The binder covers a surface formed by a helical stretch and neighbouring loops of an ABC transporter substrate-binding protein from Trifolium medium. Small and nonpolar side chains line this surface, with charged ones around its rim. Every structure and outcome described here is computed, and none rests on a binding measurement.

Target sequence: MEWAVLKQSLKTKDADLLAIKTKMGTSYLEGFDFAAAQAKVVVPSEHHEYLKEIDVVKVIQDGRLVDQAAPAFVQGDPTGSDVALKD

Starting minibinder, 90 residues: SKAKEEFVREQRRRFEEALKNFKPGSKEAKKALKNIVWRIARSVQQSEKDEKKKFEKKMKLFKILDEIETKALSKEEMEKLFQKMLDVLN

A model of the two together, with the target as the first chain:
Amino acid sequence: MEWAVLKQSLKTKDADLLAIKTKMGTSYLEGFDFAAAQAKVVVPSEHHEYLKEIDVVKVIQDGRLVDQAAPAFVQGDPTGSDVALKD
Amino acid sequence: SKAKEEFVREQRRRFEEALKNFKPGSKEAKKALKNIVWRIARSVQQSEKDEKKKFEKKMKLFKILDEIETKALSKEEMEKLFQKMLDVLN
């Protein structure tokens, strides 16, 4: 087996994985902004200052917004090897 | 622009807070850096009009996100990663 062929295959898979992670991250950002835009329509304009508290990195814990890292789907390879996540 | 400058100033303040409490192997430092990456990624999503550039900038940010997860961070490495994030905005 040629070293150069194996090395190129690994580079291609790494690039593909990063592109997938970027698409997943984009979907999260789009979903967040989609919901935020709807909130601006239904919340009376005199209360829009409260919408500034909504943040892409916050979650609700005990009725409060607290910082939490975004969903785990963008952290490294949490479930297995890159080969196992192909497609 | 002044909105961009205010945004960057806020991210720098958050970064300095993370450095102030830094301990080697700290999960809190990694969490703080990851959150900054996400806020910058959202800023890129909202502000960059060129779809190709927008995607490329987000790819750079998500690659930095992987580096934060996999590397043992020192203060020097944290500073380098933060500068990389800011460079994406330029």

From the binder's second helix, Trp38 lies against target Gly25, Tyr28, Leu29, Ala70 and Val74. Binder Arg42 forms a salt bridge with target Asp33, as binder Arg39 does with target Asp55 and Asp67. The binder's third helix runs along the target from Leu18 to Thr26. Each round modifies the parent, the best design so far.

## Round 1: Q45L/Q46R

Q45L/Q46R ranks worse than the starting design. Binder Leu45 keeps the glutamine's contact with target Leu29 and adds Glu30. Binder Gln46 only grazes target Asp33, whereas its arginine replacement comes near target Lys40, so repulsion between positive charges may contribute.

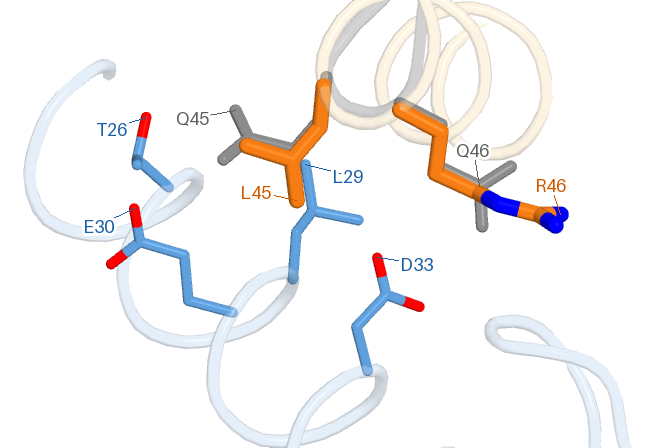
Q45L/Q46R near target Thr26, Leu29, Glu30 and Asp33, with old side chains gray, new ones orange and target residues blue. These views use one predicted model apiece and draw its polar contacts as dashes; a bond that most other predictions lack is treated as absent in the text.

## Round 2: K34W/Q45F

K34W/Q45F brings a large predicted loss. Binder position 34 trades target Ala69 for Gln68, Pro71 and Phe73, while position 45 trades target Leu29 for the acidic Glu30 and Asp33. The binder shifts, and its Trp38 loses target Ala70 and Val74, suggesting that the original arrangement cannot accommodate both new rings.

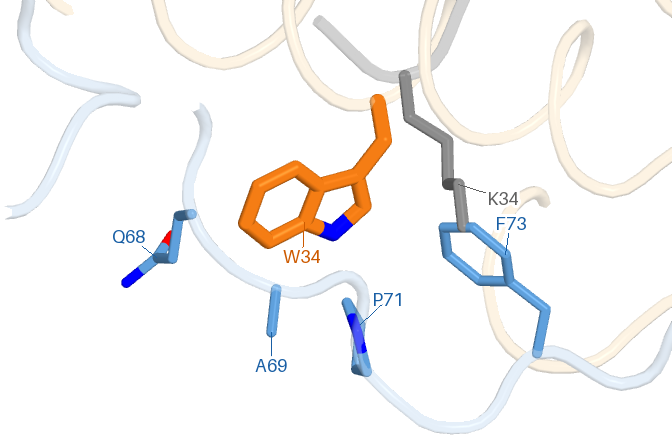
K34W with target Gln68, Ala69, Pro71 and Phe73.

## Round 3: F55L/F62K

F55L/F62K is strongly disfavored by the calculation, which finds no reliable placement for the binder. In the parent, Phe55 covers target Ala19, Thr22 and Lys23, and Phe62 covers target Thr22 and Gly25. Glycine leaves a flat patch that plausibly suits a ring better than a charged lysine, although the two substitutions cannot be separated here.

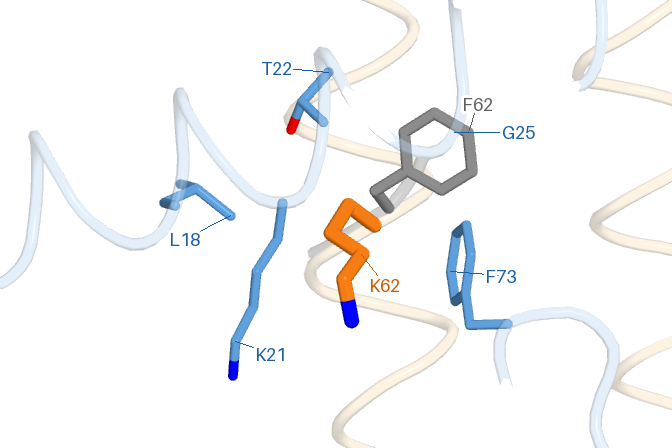
F62K with target Leu18, Lys21, Thr22, Gly25 and Phe73.

## Round 4: R42W/K58Y

With R42W/K58Y, the design is a poorer predicted binder. Binder Trp42 retains target Phe32 and Val56, but offers Asp33 a hydrogen bond in place of a salt bridge. Binder Tyr58 rests against target Thr26 and Leu29, giving up the lysine's hydrogen bond to Thr26. The added bulk apparently does not repay these polar losses.

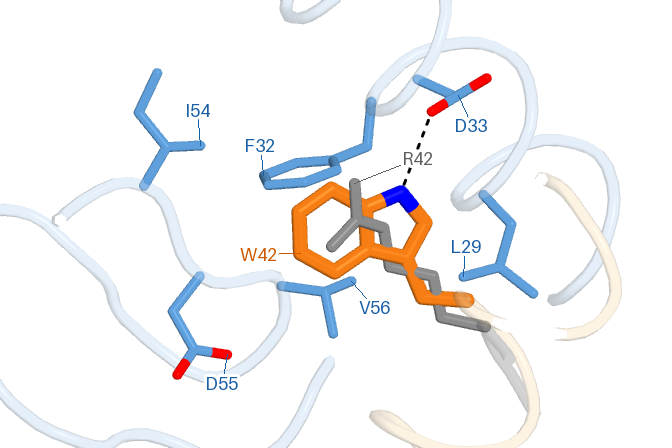
R42W among target Leu29, Phe32, Asp33, Asp55 and Val56.

## Round 5: K31Q/Q45N

K31Q/Q45N ranks better and becomes the parent. Binder Lys31 hydrogen bonds to the backbone of target Asp67; the glutamine instead lies along the target loop at Gln68, Ala69 and Ala70. The shorter binder Asn45 largely withdraws from target Leu29, and binder Gln46 gains a hydrogen bond to target Asp33. Either the loop contact or the new bond could underlie the gain.

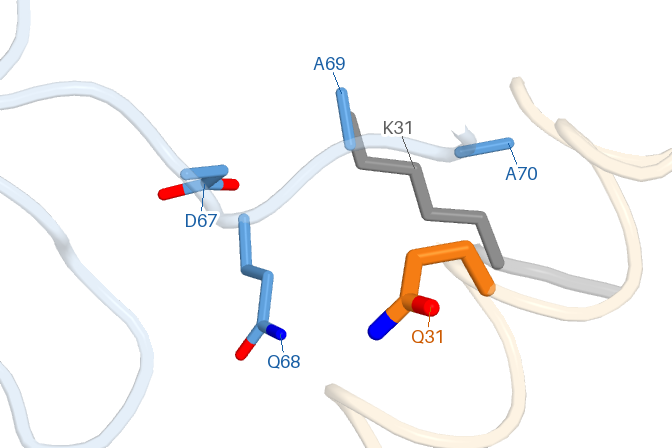
K31Q beside target Asp67, Gln68, Ala69 and Ala70.

## Round 6: K27W/L65S

K27W/L65S leaves the ranking about level and is not kept. Binder Trp27 settles against target Ala70 and Pro71, where lysine scarcely reaches. Binder position 65 loses a faint contact with target Lys21, and binder Gln31 loses target Gln68. These changes may cancel, or simply matter little.

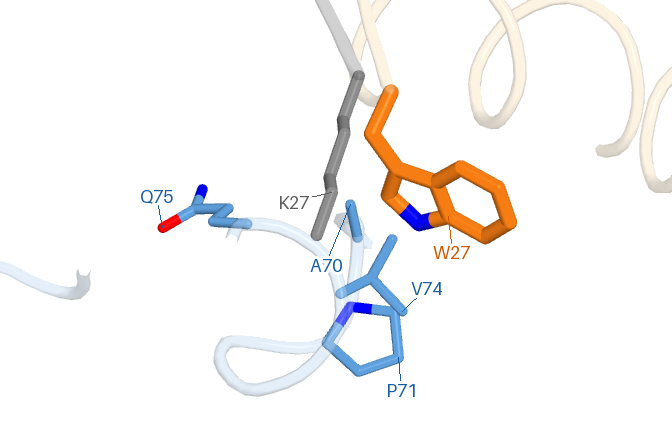
K27W with target Ala70, Pro71, Val74 and Gln75.

## Round 7: Q31L/K63L

For Q31L/K63L, the result is a predicted loss. Binder Leu31 holds only Ala69 of the target loop, while position 63 still meets target Leu18. Binder Arg39 also loses its salt bridge to target Asp67. Reduced coverage of the loop, whose backbone may prefer a polar neighbour, is one possible cause.

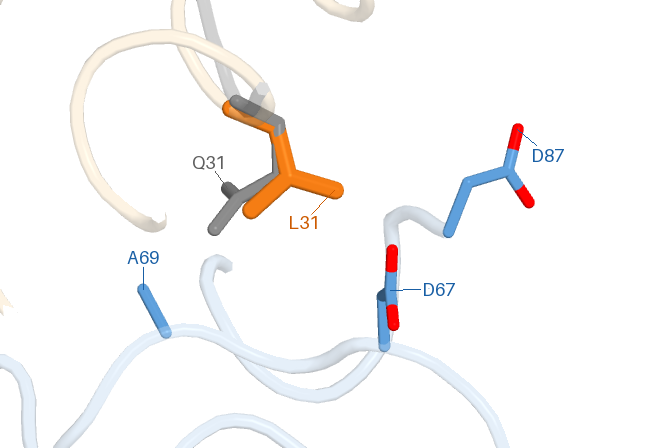
Q31L with target Asp67, Ala69 and Asp87, the old binder overlaid on the new pose.

## Round 8: F55L/D66A

F55L/D66A is disfavored by the calculation. Binder Leu55 merely brushes target Thr22, leaving Ala19 and Lys23, and binder Ala66 cannot make the aspartate's salt bridge to target Lys21. Both smaller side chains retreat from the target helix, and either could account for the result.

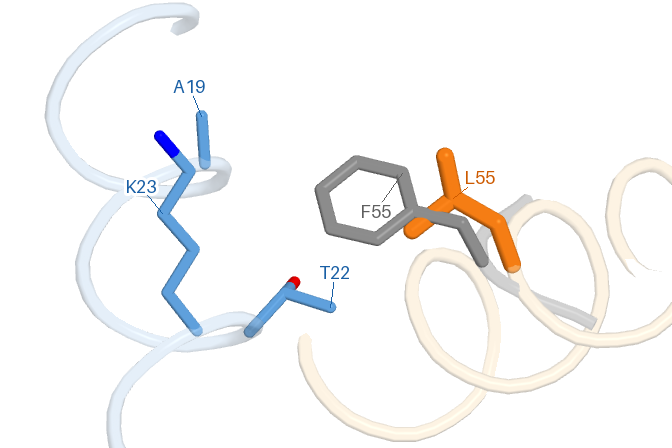
F55L beside target Ala19, Thr22 and Lys23.

## Round 9: R42F/D66Y

R42F/D66Y ranks worse than the parent. Binder Phe42 preserves the nonpolar contacts with target Leu29, Phe32 and Val56 but has no charge to offer Asp33. Binder Tyr66 likewise gives up the salt bridge to target Lys21. Taken with round 4, this suggests that a ring at position 42 does only part of the arginine's job.

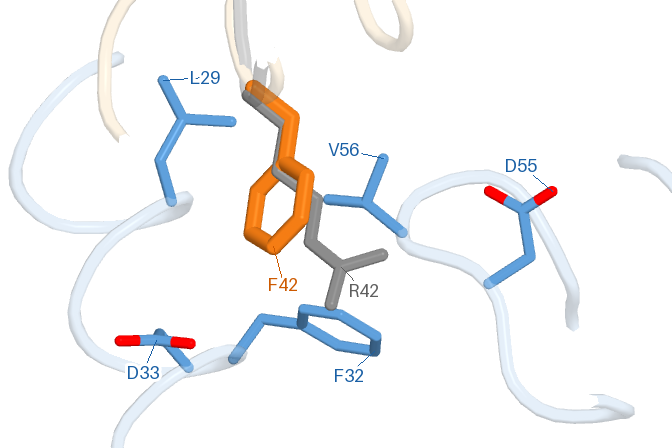
R42F among target Leu29, Phe32, Asp33, Asp55 and Val56.

## Round 10: R39L/K49P

R39L/K49P brings a predicted gain and is carried forward. Binder Leu39 gives up the arginine's salt bridges to target Asp55 and Asp67 and sits against Asp55 and Val57. Binder Arg42 now pairs with target Asp55 as well as Asp33, so one arginine may serve this acidic patch better than two close together. Binder position 49, in a loop, has no lasting target contact before or after; proline might stiffen that loop, and its share of the gain is unknown.

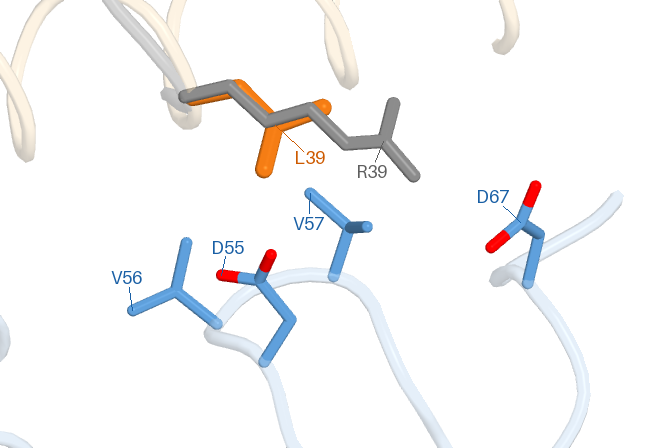
R39L with target Asp55, Val56, Val57 and Asp67.

## Round 11: K27R/R42D

K27R/R42D makes a far poorer predicted binder than the new parent. The binder shifts, and neither new side chain keeps a steady hold on the target. Binder Lys27 is peripheral to begin with, so the likelier cause is R42D, which removes the arginine's packing and puts negative charge where target Asp33 and Asp55 had a positive partner.

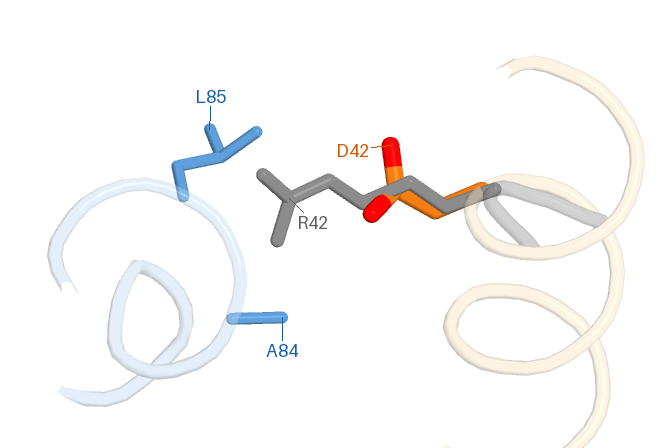
R42D with target Ala84 and Leu85, the old binder overlaid on the new pose.

## Round 12: M59E/D66W

M59E/D66W ranks about the same, and the parent stays. Binder Glu59 meets target Leu18 and Thr22 just as methionine does. Binder Trp66 loses the salt bridge to target Lys21 but spreads over Leu17, Leu18 and Lys21, a possible compensation that neither alanine nor tyrosine supplies.

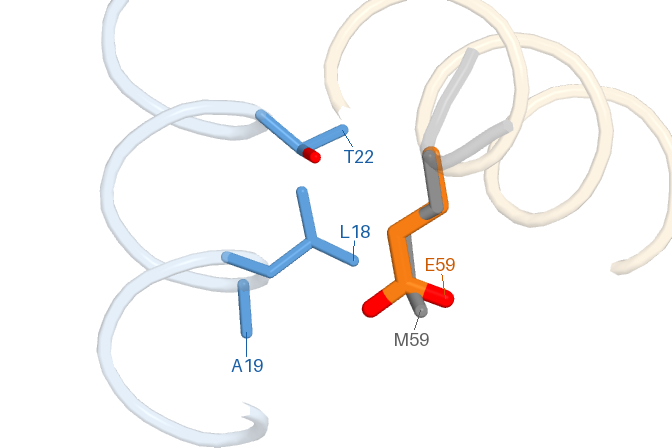
M59E beside target Leu18, Ala19 and Thr22.

## Round 13: E28R/M59E

E28R/M59E yields neither a predicted gain nor a loss. Binder position 28 only skims the target loop near Ala70, whichever charge it carries. Binder Glu59 again keeps target Leu18 and Thr22, perhaps because the carbon stem of the side chain supplies enough packing.

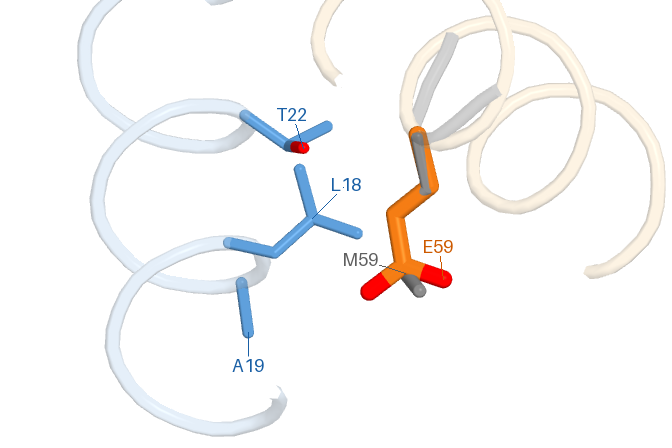
M59E with target Leu18, Ala19 and Thr22.

## Round 14: F55H/K58S

With F55H/K58S, the ranking hardly moves. Binder His55 retains only a light touch on target Thr22, and binder Ser58 lacks the lysine's hydrogen bond to target Thr26. Binder Asn45 gains contact with target Leu29, which may compensate, or the lost contacts may be worth little.

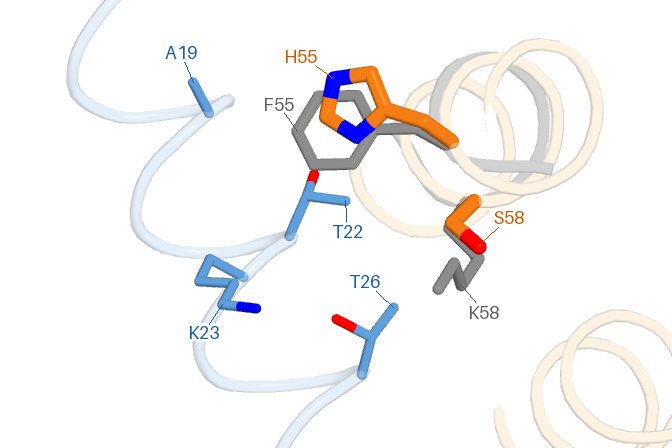
F55H/K58S with target Ala19, Thr22, Lys23 and Thr26.

## Round 15: F55H/M59E

F55H/M59E is neither favored nor disfavored. Binder His55 again loses most of the phenylalanine's contacts, and binder Glu59 keeps target Leu18 but not Thr22. This part of the binder's third helix appears tolerant of polar side chains.

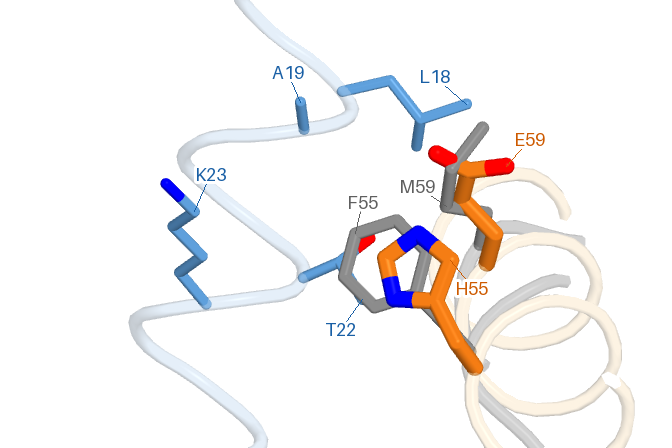
F55H/M59E with target Leu18, Ala19, Thr22 and Lys23.

## Round 16: F55Q/K58Q

F55Q/K58Q ranks alongside the parent. Binder Gln55 makes no persistent target contact, binder Gln58 leans on target Thr26 without the hydrogen bond, and binder Arg42 adds packing against target Asp33. Since binder Phe55 seems dispensable, F62K and D66A become the stronger suspects in rounds 3 and 8, though a penalty specific to leucine remains possible.

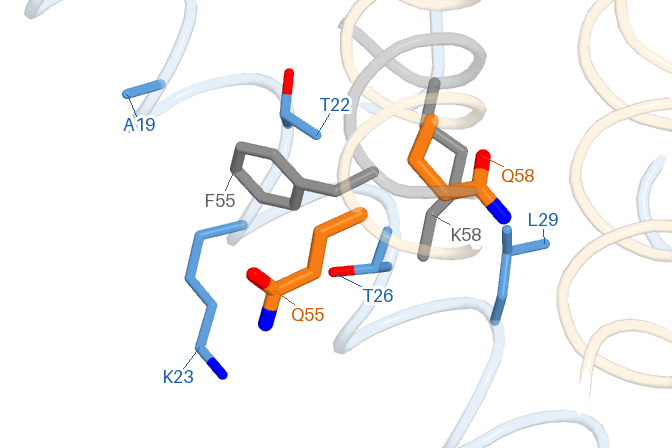
F55Q/K58Q with target Ala19, Thr22, Lys23, Thr26 and Leu29.

## Round 17: A41H/Q46R

A41H/Q46R ranks far worse, and no dependable model of the complex emerges. In the parent, Ala41 just reaches target Leu29, and Gln46 hydrogen bonds to target Asp33. Histidine may crowd the interface and arginine may repeat the repulsion of round 1, but there are no reliable new contacts to confirm either idea.

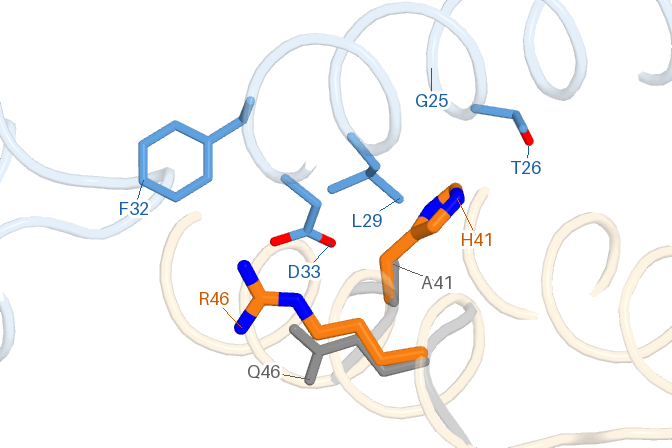
A41H/Q46R overlaid on the parent's pose, with target Gly25, Thr26, Leu29, Phe32 and Asp33.

## The resulting design

The best design carries K31Q/Q45N from round 5 and R39L/K49P from round 10. It ranks far better than the start, and its interface is predicted with confidence.

Final sequence: SKAKEEFVREQRRRFEEALKNFKPGSKEAKQALKNIVWLIARSVNQSEPDEKKKFEKKMKLFKILDEIETKALSKEEMEKLFQKMLDVLN

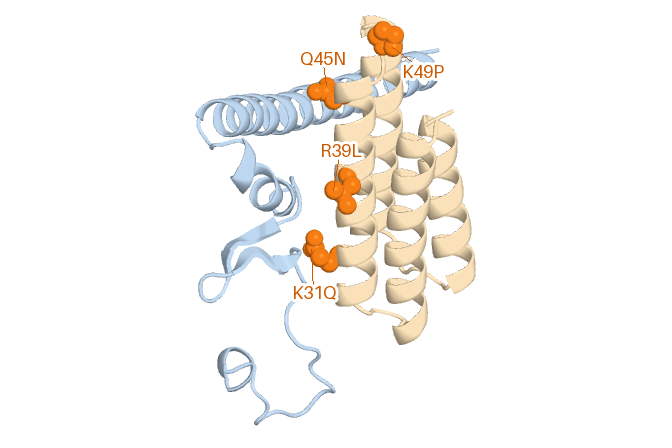
The whole final complex, with the target pale blue, the binder pale orange and side chains that differ from the start as orange spheres.

The predictions favor arginine at binder position 42, where its stem lies on target Leu29, Phe32 and Val56 and its charge pairs with Asp33 and Asp55. Binder Trp38 and Phe62 supply aromatic cover around target Gly25, although the former is never varied and the latter only alongside another substitution. Around this core, the favored binder has Gln31 along the target loop from Gln68 to Ala70, Leu39 against target Val57, a short polar Asn45, and Gln46 hydrogen bonded to target Asp33. Binder Arg14 provides a salt bridge to target Asp67.

Binder position 66 appears to need real contact with target Lys21, through either aspartate's charge or tryptophan's surface, whereas positions 55, 58 and 59 accept several polar replacements. Because the substitutions come in pairs, each individual preference is an inference. With that limit, the calculation disfavors binders with an aromatic or acidic residue at 42, lysine at 62, arginine at 46, leucine at 31, or added rings at 34, 41 and 45.